# Substitutions in a Minibinder Against a Salmondvirus Four-Helix Bundle Protein

The target is a four helix bundle protein from Salmondvirus, and the binder is a minibinder of 83 residues.

Target sequence: MNKLRTQAQARKLWLDFIAFKLELDRVKRPNAAITEMSDKICAMYRAISSEKYKTALKLGEEVLAVSIQYKARYEKDALQFLKLCNLAGEVVRGLKK

Starting binder sequence: MREKVRKLLDEAISALDELMDVLKKLGKMEVFNNLKEIREQVIKDKKELENMESEKEMKEFGDVVEGDIRVLKKAIEEEKKSL

The two are predicted to dock like this:
Amino acid sequence: MNKLRTQAQARKLWLDFIAFKLELDRVKRPNAAITEMSDKICAMYRAISSEKYKTALKLGEEVLAVSIQYKARYEKDALQFLKLCNLAGEVVRGLKK
Amino acid sequence: MREKVRKLLDEAISALDELMDVLKKLGKMEVFNNLKEIREQVIKDKKELENMESEKEMKEFGDVVEGDIRVLKKAIEEEKKSL
Repeated sequence: MNKLRTQAQARKLWLDFIAFKLELDRVKRPNAAITEMSDKICAMYRAISSEKYKTALKLGEEVLAVSIQYKARYEKDALQFLKLCNLAGEVVRGLKK
Repeated sequence: MREKVRKLLDEAISALDELMDVLKKLGKMEVFNNLKEIREQVIKDKKELENMESEKEMKEFGDVVEGDIRVLKKAIEEEKKSL
């Protein structure tokens, strides 16, 4: 496993989620699942940074599990969310190597 | 390639500082603190860059940083509308 690459992908995921959550808050469309996923991504990133890869993998799998609770009302939110879920899947797959 | 990525990391830090300032003025302190942590890690990445030898790895890493800069700059523009 390449620590720098995995950490950079996790940071990208976290930053992209922060941006998505900020947008949803601005347009009055906050969602508890998005907030929970963001918190778990934060914890996953910290775990990667501390080289706690088993913990990071567990948190990444929890992110994906929580993701099934989000149902977007608008197509553009659903499309953005799908891109974020794909990136989360890439991070989880990177952690399994 | 190293000098290009170094400049991108500096640009990312500058963008983080700008977004953090806007979020502080808006009172969004939870996000502010999260970005501060990301900023600290980007500073560490500058150190790790100096030990990176693969041009392919540097390019891939630089591409991620460019994407981060674009996300940050868009967020800055949008959050400033709330000031």

Nothing here was measured in a laboratory: the structures are modelled, and each effect was called from how favorably a structure prediction model rated the interface.

## 1. E48R

The first variant replaced E48, on the binder's second helix, with arginine, and the substitution was computed to be plainly unfavorable. In the starting design, E48 only grazed the target's L4. R48 lay against L4 and formed a hydrogen bond with the target's Q7, while the binder's E79 gained a contact with the target's L22. More contact therefore did not mean a better prediction. A likely reason is charge, since the target is rich in basic residues here, including R5 and R11. The starting design remained the incumbent.

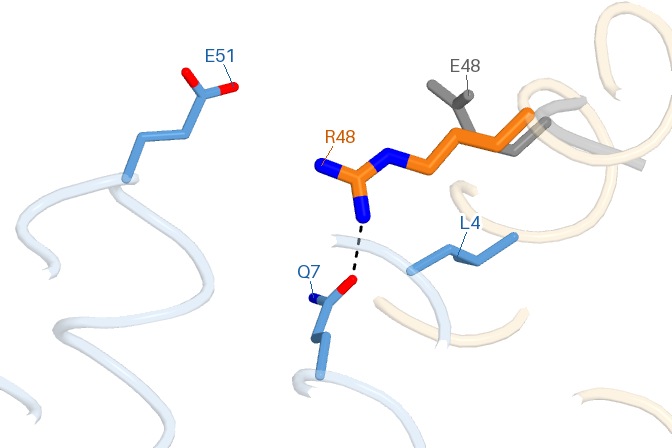
Close-up of E48R with the target's L4, Q7 and E51, showing the old side chain in gray, the new one in orange and the target's residues in blue. Each close-up shows one of several predicted models, with close polar atoms joined by dashes; the text follows the consensus of the predictions, so the two can differ.

## 2. D45E

This variant exchanged one acid for another at position 45 of the binder's second helix. Predicted binding was plainly stronger, and D45E was carried forward in the new incumbent. D45 had paired with the target's R11 through a salt bridge, and E45 kept that pairing. Around it, the binder's Q41 gained contact with R11 and a hydrogen bond to the target's Y45, and E48 settled against L4. E30 was no longer close to the target's like-charged D39, though E37 lost its packing on R46 and F61 its packing on L4. The longer acid may simply suit this site better, but the unchanged salt bridge does not itself account for the gain.

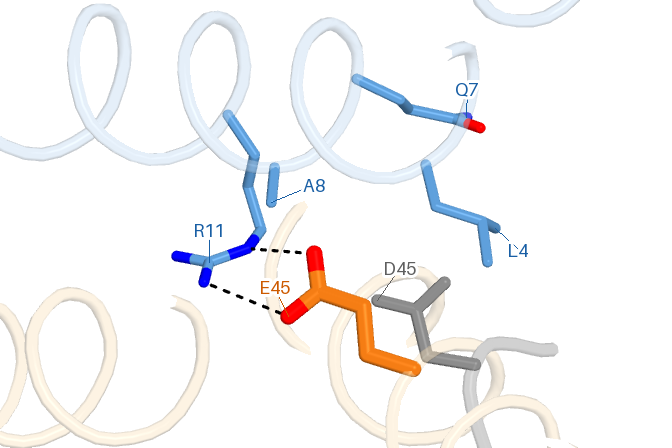
Close-up of D45E with the target's L4, Q7, A8 and R11.

## 3. E37D

Here the acid at position 37, on the binder's second helix, was shortened from glutamate to aspartate. The result was a large predicted loss. Yet the listed contacts at this position survived: like E37, D37 packed against the target's W14 and held a salt bridge with R46. The only other change was that the binder's E30 again came near the target's D39, also an acid. The shorter side chain may hold the same partners less well, but the contacts do not explain so large an effect. The incumbent kept E37.

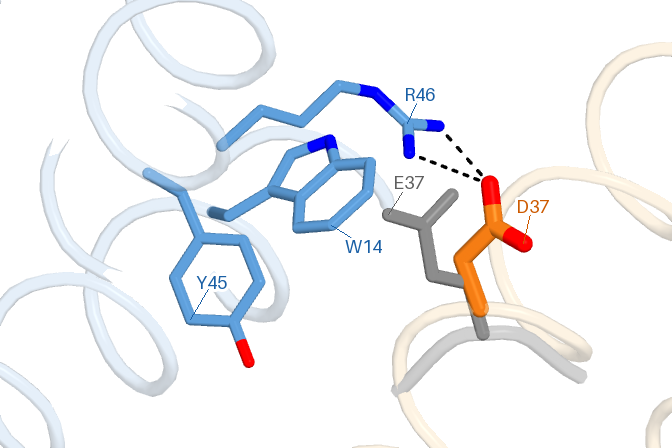
Close-up of E37D with the target's W14, Y45 and R46.

## 4. Q41F

Q41, in the middle of the binder's second helix, gave way to phenylalanine, a substitution predicted to be severely damaging. Q41 had touched the target's Q7, R11 and Y45 and hydrogen-bonded to Y45. F41 stayed on Y45 and added W14, but lost Q7, R11 and the hydrogen bond. Elsewhere, the binder's V64 gained packing on A8, and D68 moved out of range of the like-charged D16. Neither change rescued the variant. A nonpolar ring probably replaces poorly an amide that had polar neighbors. Q41 stayed in the incumbent.

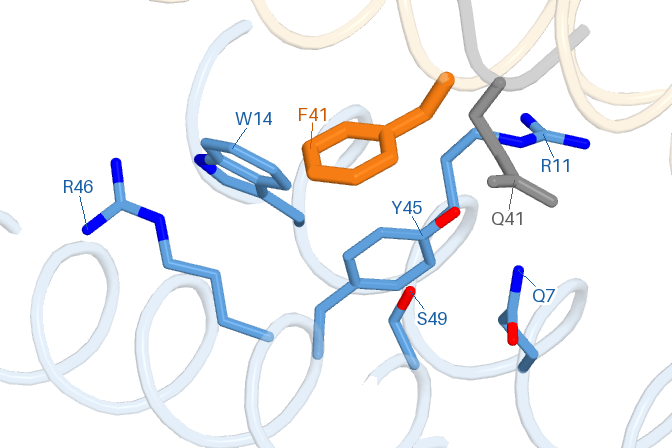
Close-up of Q41F with the target's Q7, R11, W14, Y45, R46 and S49.

## 5. L35W

This variant put tryptophan in place of L35 on the binder's second helix, and predicted binding was far weaker. In the incumbent, L35 packed against the target's I18, one nonpolar side chain against another. With W35, the model no longer placed the binder on the target with any confidence, so no new contacts can be read from it. Tryptophan is also largely nonpolar, so its much greater bulk is the likelier problem. The incumbent was unchanged.

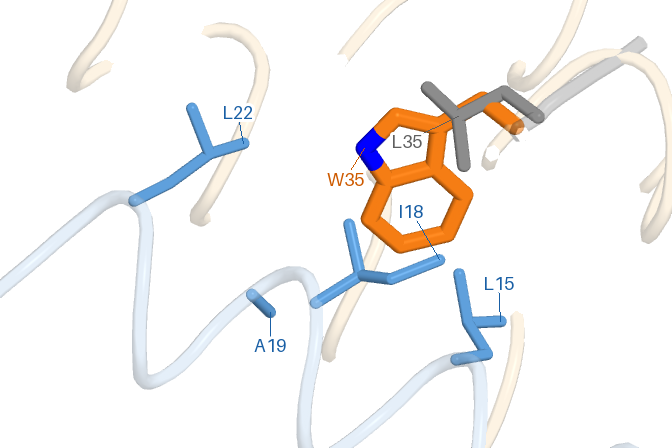
Close-up of L35W, with the variant laid onto the earlier design's pose, near the target's L15, I18, A19 and L22.

## 6. L72F

At position 72, on the binder's third helix, phenylalanine replaced leucine. The change was computed to be strongly unfavorable, although F72 packed on the target's L15 just as L72 had. Differences appeared further away. The binder's L23 lost its contact with L22, and Q41 lost Q7 and R11. In return, E30 formed a salt bridge with K21, E37 packed on R46, and Q41 hydrogen-bonded to S49. The larger ring may have disturbed the surrounding fit, but its own contact gives no direct explanation. L72 was retained.

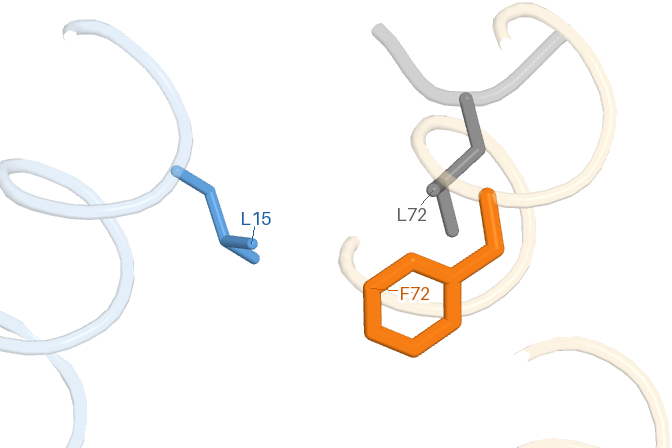
Close-up of L72F with the target's L15.

## 7. E45Y

Position 45 was tried again, this time with tyrosine in place of the incumbent's glutamate. A large predicted loss followed, and the binder took up a different pose. The salt bridge between E45 and the target's R11 disappeared. Y45 of the binder instead packed on L22 and R26 and hydrogen-bonded to their backbone. These new contacts did not make up for the change. Tyrosine carries no negative charge to pair with R11, which is a plausible reason for the loss. E45 stayed.

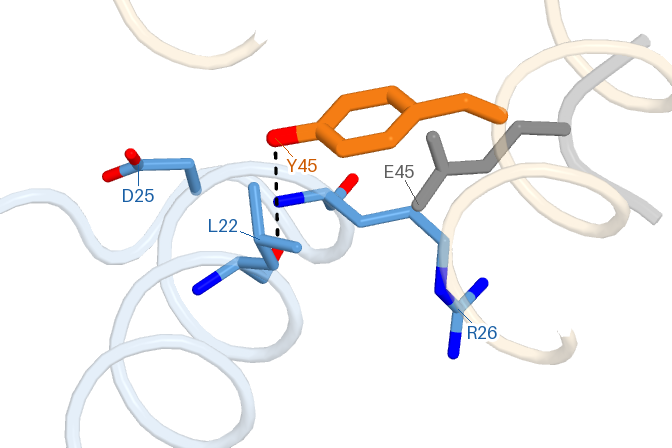
Close-up of E45Y, with the old binder laid onto the new pose, near the target's L22, D25 and R26.

## 8. V71F

V71, on the binder's third helix, was enlarged to phenylalanine, which was predicted to be highly damaging. V71 had made only slight contact with the target's D16 and A19, whereas F71 packed on L15 and A19. There were other gains: the binder's E30 formed a salt bridge with K21, F61 packed on L4, and V64 packed on A8. D68 also lost its proximity to the like-charged D16. Against this, Q41 lost its packing on R11 and its hydrogen bond to Y45. The ring's size may have strained the fit, though the contacts alone do not settle it. The incumbent kept V71.

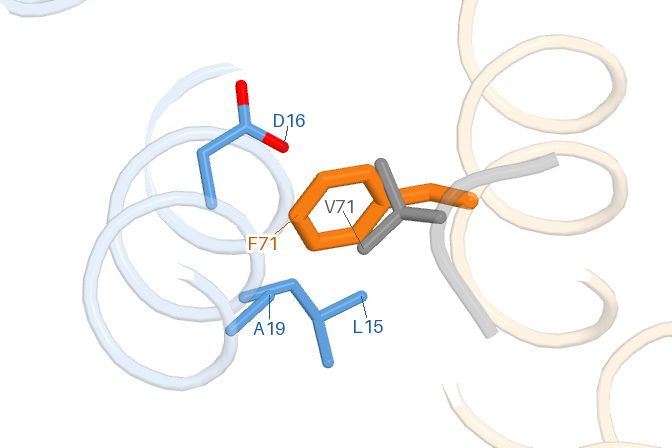
Close-up of V71F with the target's L15, D16 and A19.

## 9. Q41Y

Tyrosine took the place of Q41, offering an aromatic ring with a hydroxyl group. Predicted binding was again far weaker. The binder's Y41 kept packing on the target's Y45 and added S49, but gave up Q7, R11 and the hydrogen bond to Y45. V64 gained a contact with A8, while E30 came near the like-charged D39. As with phenylalanine, the aromatic side chain lost the amide's contact with polar Q7, a loss that may matter in both variants. Q41 was kept.

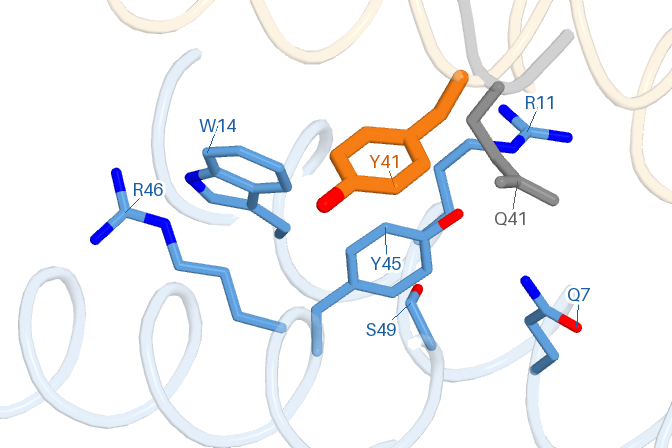
Close-up of Q41Y with the target's Q7, R11, W14, Y45, R46 and S49.

## 10. E78Q

Near the end of the binder's third helix, E78 became glutamine, its uncharged counterpart. The substitution was predicted to be tolerated, with essentially no change. Both E78 and Q78 packed on the target's R26, although the neighboring E79 lost its own packing there. E78 had formed no salt bridge in the incumbent, so the loss of its charge probably cost little. With no clear gain, the variant was not carried forward.

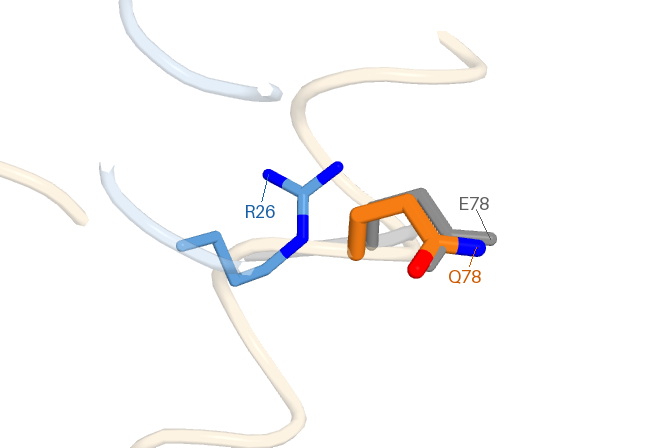
Close-up of E78Q with the target's R26.

## 11. E79W

One position further along, tryptophan replaced E79, and predicted binding was about the same. E79 had packed on the target's R26 and formed a salt bridge with it. W79 lay against both L22 and R26, while the binder's E78 took over the salt bridge with R26. K28 of the binder also paired with D25, and F61 lost its contact with A8. Nonpolar contact with L22, together with the substitute salt bridge, may have offset the missing charge. The incumbent retained E79.

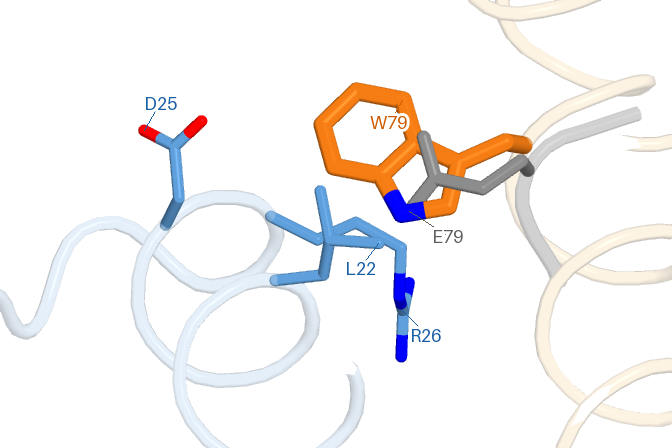
Close-up of E79W with the target's L22, D25 and R26.

## 12. E57Y

E57, at the start of the interface on the binder's third helix, was changed to tyrosine. This too was computed to be neutral. Each residue formed a hydrogen bond with the target's N2, and no other contact changed. Because that bond survived the loss of the acid, a negative charge seems unnecessary here. The incumbent stayed as it was.

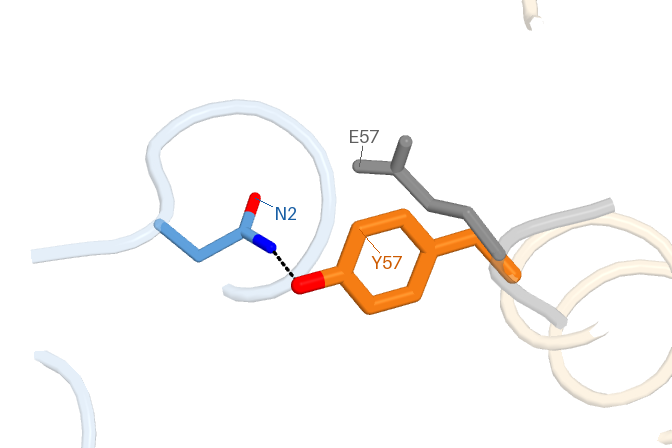
Close-up of E57Y with the target's N2.

## 13. E79D

This variant shortened the acid at position 79 to aspartate, with no appreciable predicted effect. D79 kept the salt bridge with the target's R26 but lost the packing that E79 had made on the same residue. Preserving the charge pairing may have been enough to hold the prediction level. E79 remained in the incumbent.

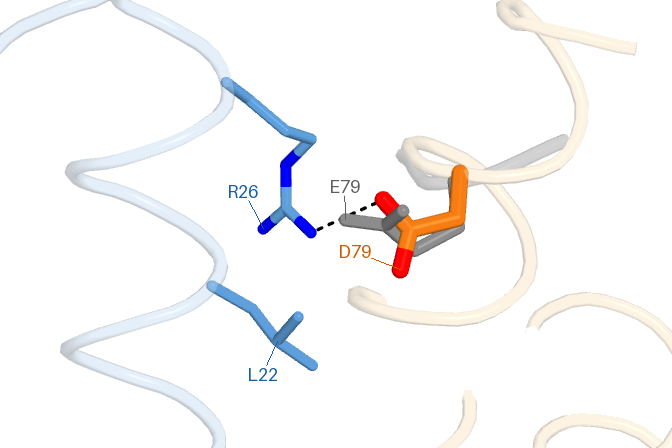
Close-up of E79D with the target's L22 and R26.

## 14. D68N

On the binder's third helix, D68 was replaced by asparagine, similar in size but uncharged. The substitution was predicted to be plainly advantageous, so N68 joined E45 in the new incumbent. D68 had formed a salt bridge with the target's R11 and packed on L15, but it also sat near D16, another acid. N68 still packed on L15 and met R11 through packing and a hydrogen bond, and its side chain also hydrogen-bonded to the backbone of A8. Relief from the like charge of D16 is a reasonable explanation. Nearby, E37 regained packing on R46, E45 touched L4, and Q41 exchanged its hydrogen bond to Y45 for one to S49. Q41 also lost R11, and L35 lost I18.

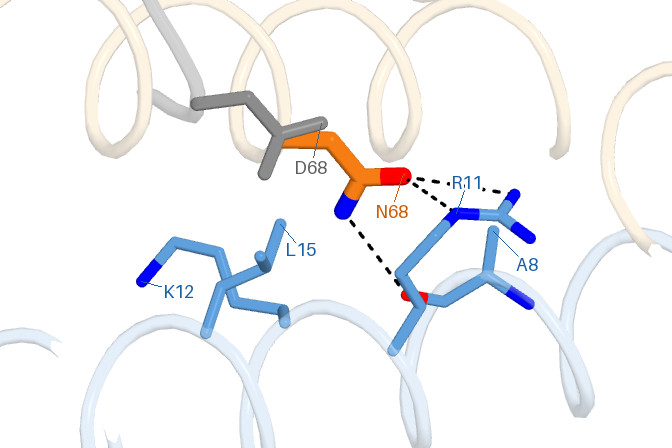
Close-up of D68N with the target's A8, R11, K12 and L15.

## 15. E79G

Position 79 was next reduced to glycine, and a plain predicted loss resulted. In the new incumbent, E79 packed on the target's L22 and formed a salt bridge with R26. G79 barely reached L22 and had no contact with R26. The binder's K28 compensated in part, packing on L22 and pairing with D25, while V31 shifted from L22 to I18. Glycine has no side chain with which to make either of the lost interactions, whereas tryptophan and aspartate had each kept a contact with R26. The incumbent did not change.

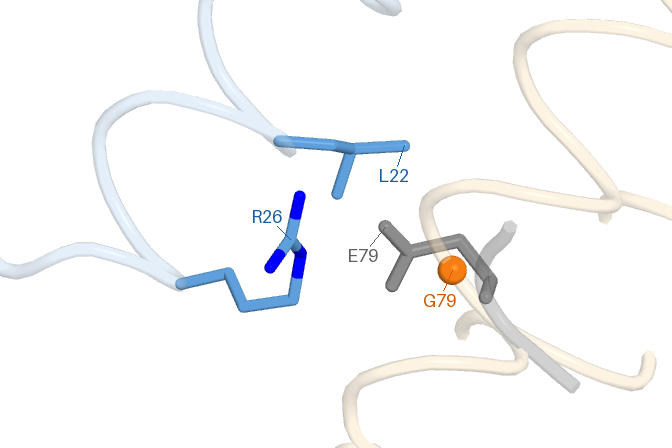
Close-up of E79G with the target's L22 and R26.

## 16. E45K

Lysine replaced E45, reversing the charge at that position. Predicted binding was far weaker, and the model gave no reliable placement for the binder. In the incumbent, E45 packed on the target's L4 and Q7 and formed a salt bridge with R11. A positive side chain would be expected to repel R11 rather than pair with it, which fits the outcome. E45 was kept.

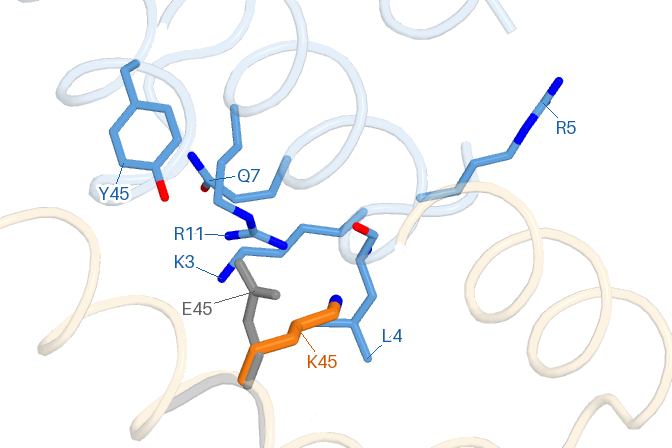
Close-up of E45K, with the variant laid onto the earlier design's pose, near the target's K3, L4, R5, Q7, R11 and Y45.

## 17. E30R

At the start of the interface on the binder's second helix, arginine replaced E30. The substitution was predicted to be tolerated, with little change either way. E30 had only brushed the target's K21, and R30 made no lasting contact with the target. The binder's V31 also lost its packing on L22. A side chain so little engaged probably has little influence, whatever its charge. The incumbent kept E30.

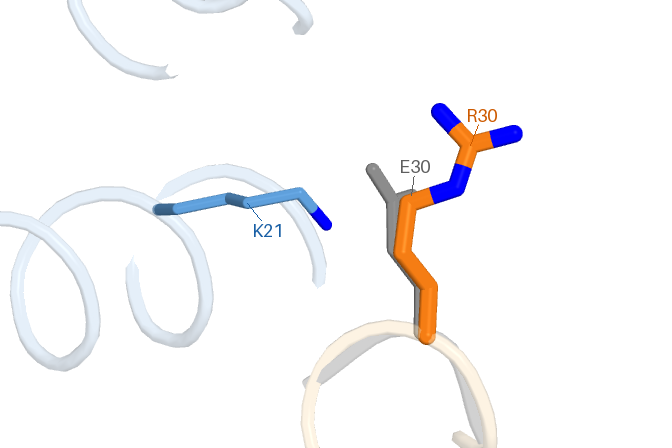
Close-up of E30R with the target's K21.

## The resulting design

The best design overall was the incumbent carrying D45E + D68N. Its predicted binding was far stronger than that of the starting design, and its modelled interface was confident.

Final binder sequence: MREKVRKLLDEAISALDELMDVLKKLGKMEVFNNLKEIREQVIKEKKELENMESEKEMKEFGDVVEGNIRVLKKAIEEEKKSL

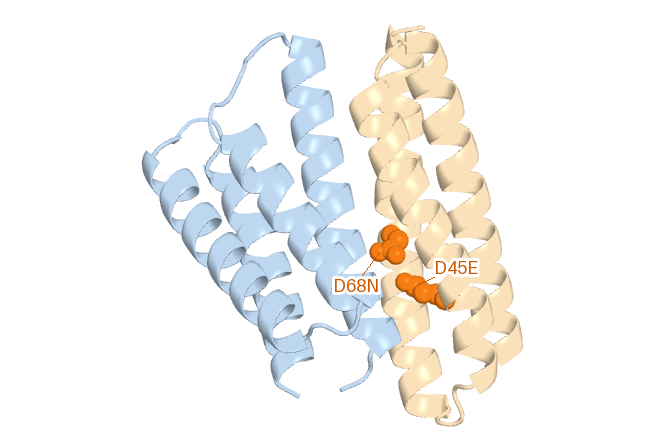
The whole final complex, with the target in pale blue, the binder in pale orange and the side chains that differ from the start as orange spheres.

## What this target wants from a binder

The predictions favor a negative charge facing the target's R11 from position 45. Glutamate was preferred to aspartate there, while tyrosine and lysine were both strongly disfavored. Position 37 also favors glutamate, which pairs with R46; aspartate kept that pairing but still fared much worse, for reasons the contacts leave open. At position 41, the predictions favor glutamine's polar amide over either aromatic ring tried.

At position 68, uncharged asparagine was favored over aspartate. It can still engage R11 without bringing a second acid close to D16. The lesson is to place acids opposite the target's basic residues, but away from its acidic ones. Position 48 favored glutamate over arginine, and in the final model E48 pairs with K3, although that arginine was tried only in the starting design.

The nonpolar positions 35, 71 and 72 favor their original leucine, valine and leucine. Larger aromatic residues were strongly disfavored at each, even where they packed on the target. In the final model, I38, V42, F61 and V64 also supply nonpolar contacts, but no substitution tested them.

The edge is more forgiving. Position 79 accepted glutamate, aspartate or tryptophan but not glycine, which suggests that it needs a side chain able to reach R26. Single changes at positions 30, 57 and 78 made little predicted difference. The main things to avoid are positive charge near R11, extra bulk at the nonpolar positions, and the assumption that more contacts must mean stronger predicted binding.